# Mutating a minibinder against thioredoxin

The target is a thioredoxin from the Methanomada group of archaea, or possibly one domain of that protein.

Target sequence: MSKVKIELFTSPMCPHCPAAKRVVEEVANEMPDAVEVEYINVMENPQKAMEYGIMAVPTIVINGDVEFIGAPTKEALVEAIKKRL

Starting binder, 79 residues: SSWVADLFKYLRKNLSKETMEILQLQAYANGFSAGNPREDMEKVLEAMKKDDRRAWREARRVFREFVALAEAQQAKQQQ

The site is largely nonpolar. It includes the target's loop from G53 to V57, together with V42, M43, the helical residues P46, A49 and M50, and I69 on a strand.

All structures and outcomes here come from a model's predictions, and none has been measured. Each design makes one mutation in the current lead, the best binder so far.

## Design 1

E21, on the binder's second helix, rests against target M50. What does E to K at position 21 do?

Predicted binding is about the same, and the starting binder remains the current lead. Lysine also touches M50, which suggests that this contact depends little on charge.

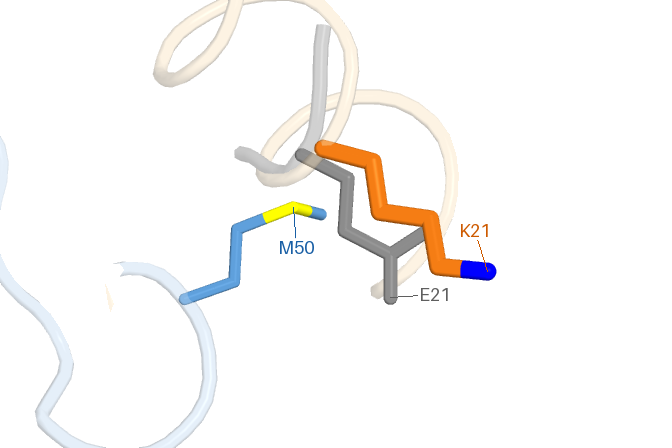
E to K at position 21 beside target M50, with the old side chain gray, the new one orange and the target blue. Here and below, any dashes link polar atoms that lie close in one sampled model; the discussion ignores those that don't recur across predictions.

## Design 2

F8, on the binder's first helix, contacts target M55, A56 and I69. How does F to V at position 8 fare?

Predicted affinity increases, and this design becomes the current lead. Valine keeps only the M55 contact. A smaller side chain may fit more comfortably, but the contacts alone do not explain the gain.

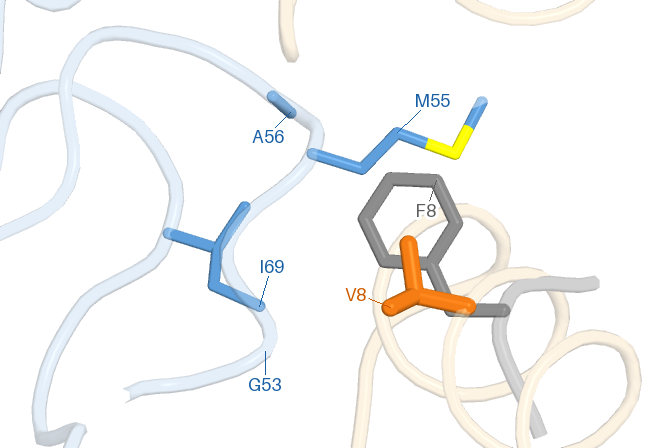
F to V at position 8, with target M55, A56 and I69.

## Design 3

Q24, on the binder's second helix, touches target M50 and hydrogen bonds to the backbone of target I54. What follows from Q to K at position 24?

Predicted binding is far weaker, so Q24 stays. Lysine still meets M50 but loses the hydrogen bond, and probably brings an unpaired charge against a nonpolar surface.

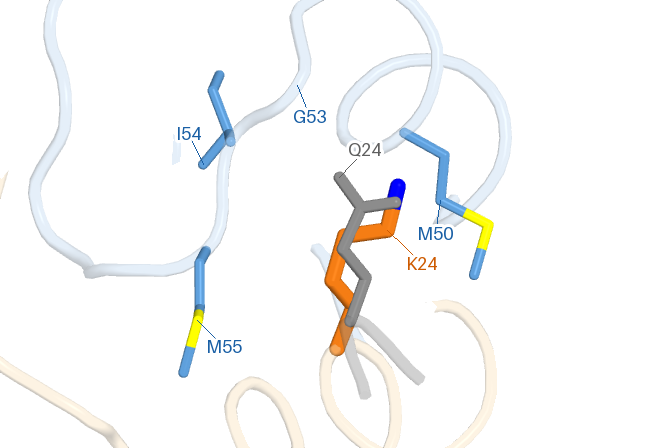
Q to K at position 24, with target M50 and I54.

## Design 4

Y28, on the binder's second helix, contacts target V42, P46, A49, M50, I54 and M55, and hydrogen bonds to the backbone at M50 and I54. What happens with Y to M at position 28?

Predicted affinity decreases sharply, and the mutation is dropped. Methionine reaches only V42 and A49 and makes neither hydrogen bond. A slender chain apparently cannot replace the broad ring.

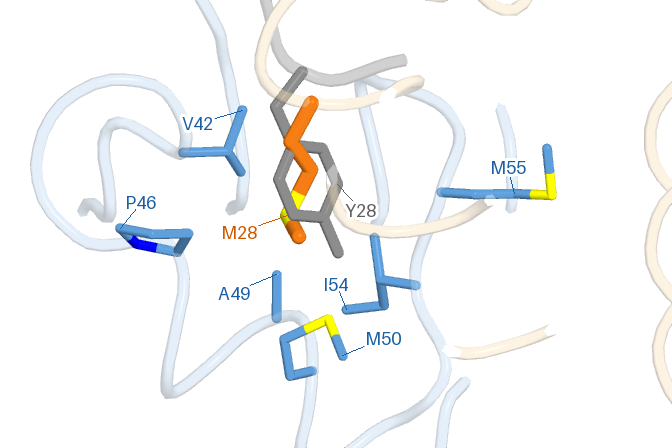
Y to M at position 28, with target V42, A49, M50 and I54.

## Design 5

A27, on the binder's second helix, lies against target M55. What is the effect of A to L at position 27?

This design is expected to be a much weaker binder, so alanine stays. Leucine still touches M55, but binder Y28 loses its contact there, binder M20 gains one, and binder V4 meets target I69. The added bulk seems to shift the surrounding packing.

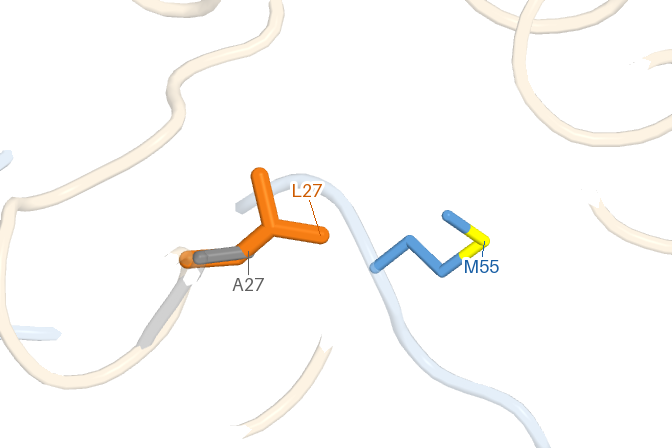
A to L at position 27, with target M55.

## Design 6

Binder Y28 covers the target patch around V42 and M50 and hydrogen bonds to its backbone. How does Y to F at position 28 compare?

Predicted affinity is essentially unchanged, and the current lead keeps tyrosine. Phenylalanine touches the same residues without the hydrogen bonds, suggesting that the ring does most of the work in this design.

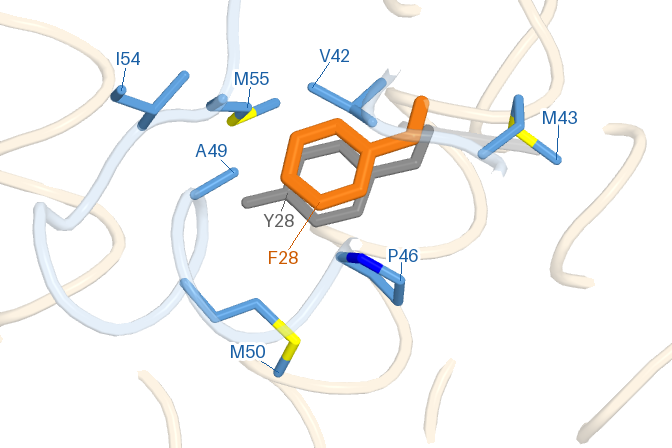
Y to F at position 28, with target V42, M50 and I54.

## Design 7

The ring of binder Y28 spans target V42, P46, A49, M50, I54 and M55. What does Y to V at position 28 do?

Predicted binding is much weaker, and the current lead stands. Valine touches only V42, while binder Q24 gains a contact with target G53. Valine is probably too short to cover the patch.

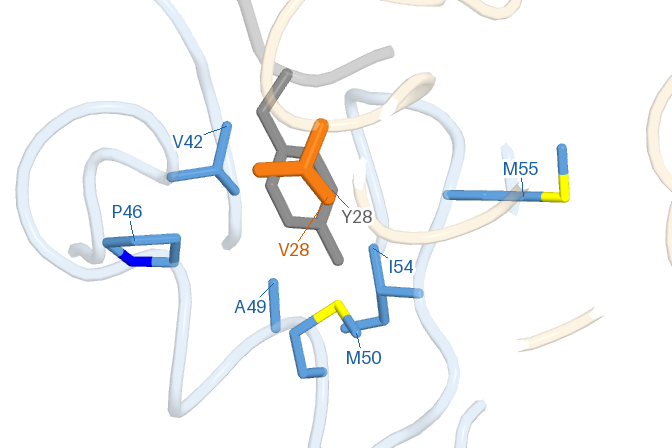
Y to V at position 28, with target V42, P46 and M55.

## Design 8

V4, on the binder's first helix, only grazes target A56 and I69. What comes of V to F at position 4?

Predicted affinity decreases, so valine stays. Phenylalanine settles against both residues, and binder Y28 gains a backbone hydrogen bond to target S11, but binder A27 parts from target M55. The new contacts may come at the expense of the fit around M55.

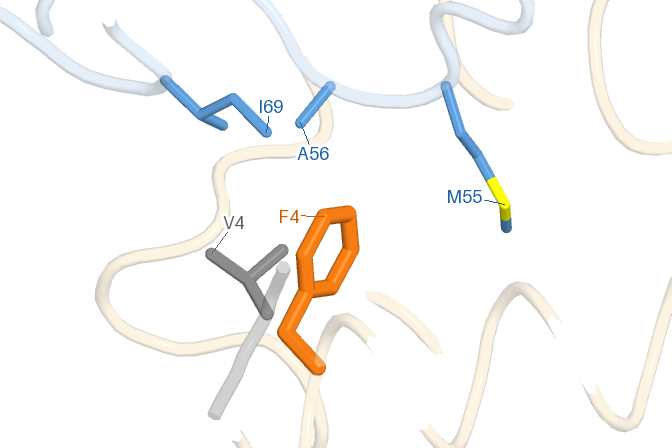
V to F at position 4, with target M55, A56 and I69.

## Design 9

G35, in a binder loop, makes only slight contact with target H16. How does G to Q at position 35 fare?

The design is expected to be a stronger binder and becomes the current lead, carrying V8 and Q35. Glutamine lies against H16, probably extending the interface where glycine has no side chain to offer.

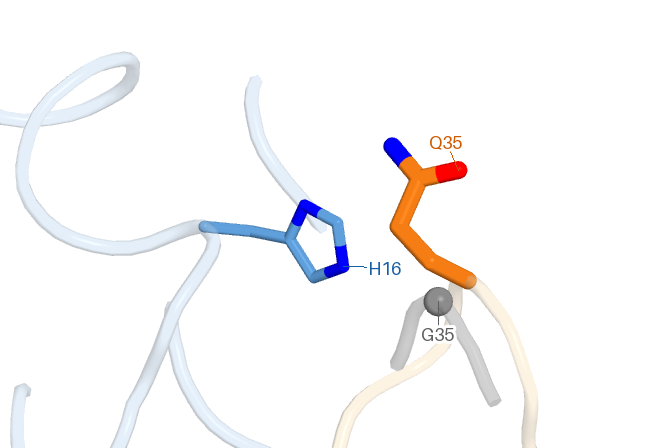
G to Q at position 35, with target H16.

## Design 10

Binder Q24 still touches target M50 and hydrogen bonds to the target backbone at I54. What happens with Q to M at position 24?

Predicted binding holds roughly level, so glutamine is retained. Methionine contacts target M50 and G53, and its nonpolar packing may offset the lost hydrogen bond.

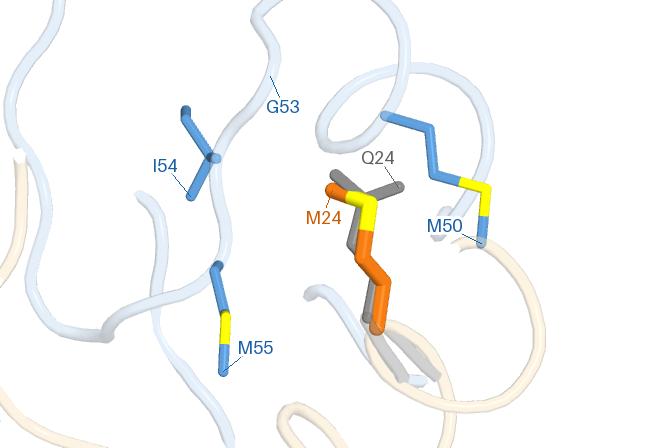
Q to M at position 24, with target M50, G53 and I54.

## Design 11

In the current lead, Y28 covers its usual patch and hydrogen bonds to the backbone of target I54. What follows from Y to I at position 28?

Predicted affinity decreases steeply, and tyrosine stays. Isoleucine touches target V42, M43 and M55 with no hydrogen bond. Binder L25, A29 and M41 also lose contact with target P46, M43 and M55, respectively, so the branched chain seems to unsettle the wider interface.

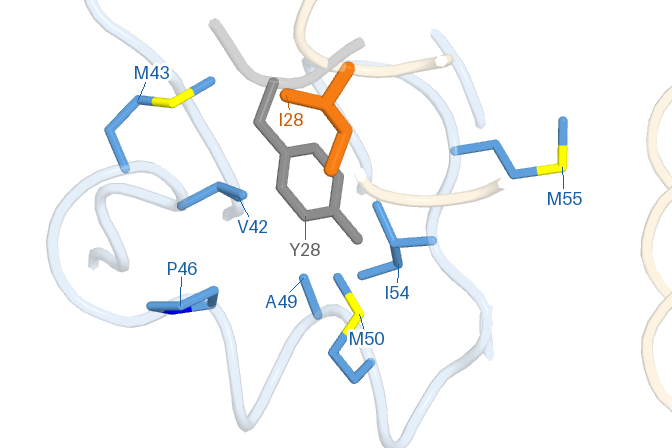
Y to I at position 28, with target V42, M43, P46 and M55.

## Design 12

R12, on the binder's first helix, just brushes target G53. What is the effect of R to T at position 12?

There is little change in predicted binding, and arginine remains. Threonine makes no lasting contact with the target, so this position probably contributes little.

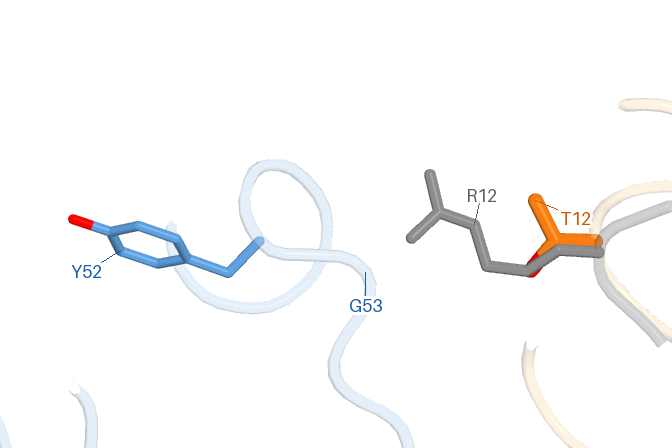
R to T at position 12, with target Y52 and G53.

## Design 13

M41, on the binder's third helix, leans on target M55. How does M to Y at position 41 compare?

A far weaker binder is expected, and the mutation is set aside. Tyrosine also touches M55, so the contacts leave the loss unexplained. A rigid ring may fit poorly where methionine can bend.

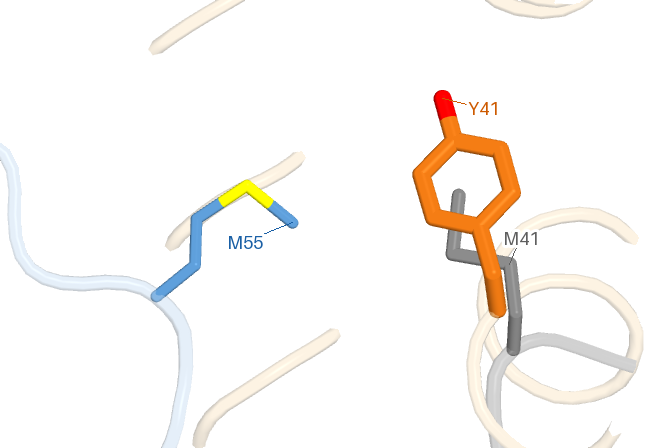
M to Y at position 41, with target M55.

## Design 14

Binder Q24 sits against target M50 and hydrogen bonds to the backbone of target I54. What does Q to F at position 24 do?

Predicted binding is stronger, and F24 joins V8 and Q35 in the current lead. The ring contacts target M50, I54 and M55. Lysine, methionine and phenylalanine all give up the hydrogen bond, but apparently only this broader nonpolar contact more than repays it.

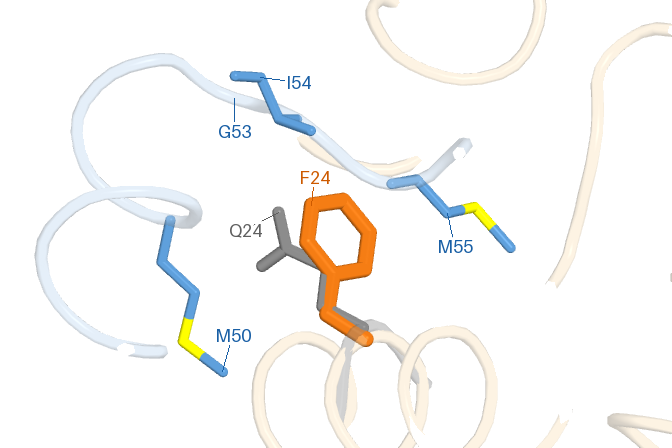
Q to F at position 24, with target M50, I54 and M55.

## Design 15

F32, in a binder loop, contacts target M55 and A56, and its backbone hydrogen bonds to that of target V57. What comes of F to E at position 32?

Predicted affinity decreases greatly, so F32 stays. The binder can no longer be placed reliably on the target, leaving its contacts unknown. A charged carboxylate is probably a poor substitute for a ring on this nonpolar surface.

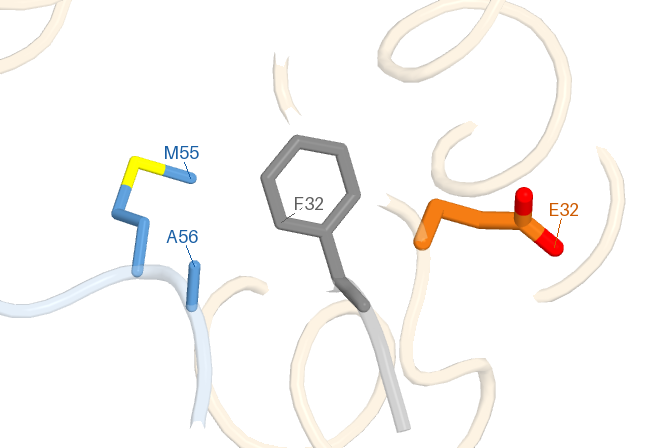
F to E at position 32, with target M55 and A56.

## Design 16

Binder Y28, now a helical turn from F24, retains its patch and its hydrogen bond to target I54. How does Y to F at position 28 fare in this setting?

Predicted binding is weaker, and tyrosine is kept. Phenylalanine loses both packing and hydrogen bonding with I54, while binder E21 leaves target M50 and binder M41 leaves target M55. The same mutation is neutral in design 6, so the hydroxyl's value seems to depend on the rest of the binder, which now carries F24 and Q35.

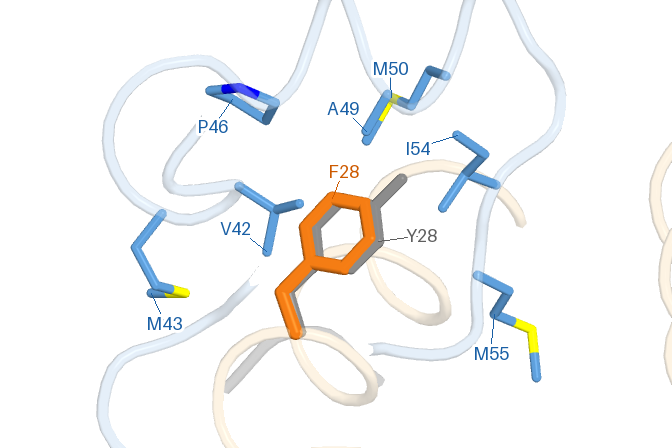
Y to F at position 28, with target M50, I54 and M55.

## Design 17

Binder Y28 contacts target V42, P46, A49, M50, I54 and M55, with a hydrogen bond to the I54 backbone. What happens with Y to L at position 28?

The design is expected to be a much weaker binder and is not kept. No trustworthy bound arrangement emerges. As with methionine, valine and isoleucine, being nonpolar seems insufficient without an aromatic ring.

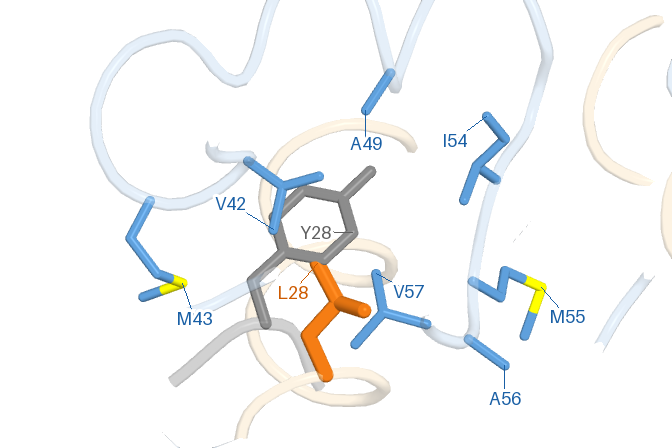
Y to L at position 28, with target V42, A49, I54 and M55.

## What this target wants from a binder

The best overall is design 14, which combines F to V at position 8, G to Q at position 35 and Q to F at position 24. Its predicted binding is far stronger than the starting binder's, and its interface is modelled with confidence.

Final sequence: SSWVADLVKYLRKNLSKETMEILFLQAYANGFSAQNPREDMEKVLEAMKKDDRRAWREARRVFREFVALAEAQQAKQQQ

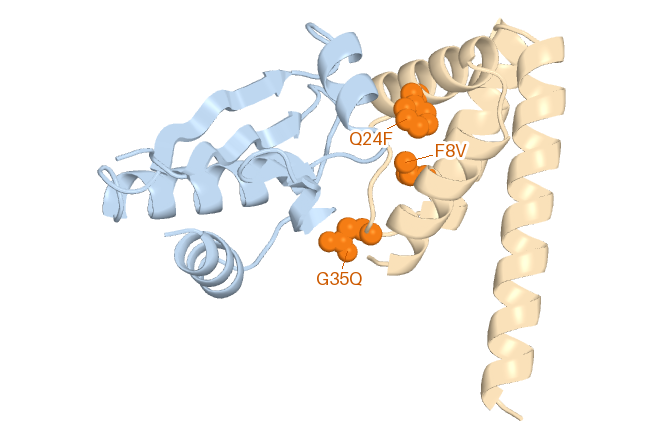
The final complex, with the target pale blue, the binder pale orange and the mutated side chains V8, F24 and Q35 as orange spheres.

The predictions favor aromatic side chains at binder positions 24, 28 and 32, along the target's nonpolar surface around M50 and M55. Tyrosine is the most dependable choice at 28, pairing a broad ring with a hydrogen bond to the target backbone. Phenylalanine suits 24 and 32.

Around target M55, they favor valine at binder position 8, alanine at 27 and methionine at 41. Glutamine at 35 adds a useful contact with target H16, while binder positions 12 and 21 tolerate the mutations tried.

They disfavor a nonaromatic residue at 28, lysine's charge at 24, glutamate's at 32, and extra bulk at 4, 27 or 41, even when that bulk brings new contacts.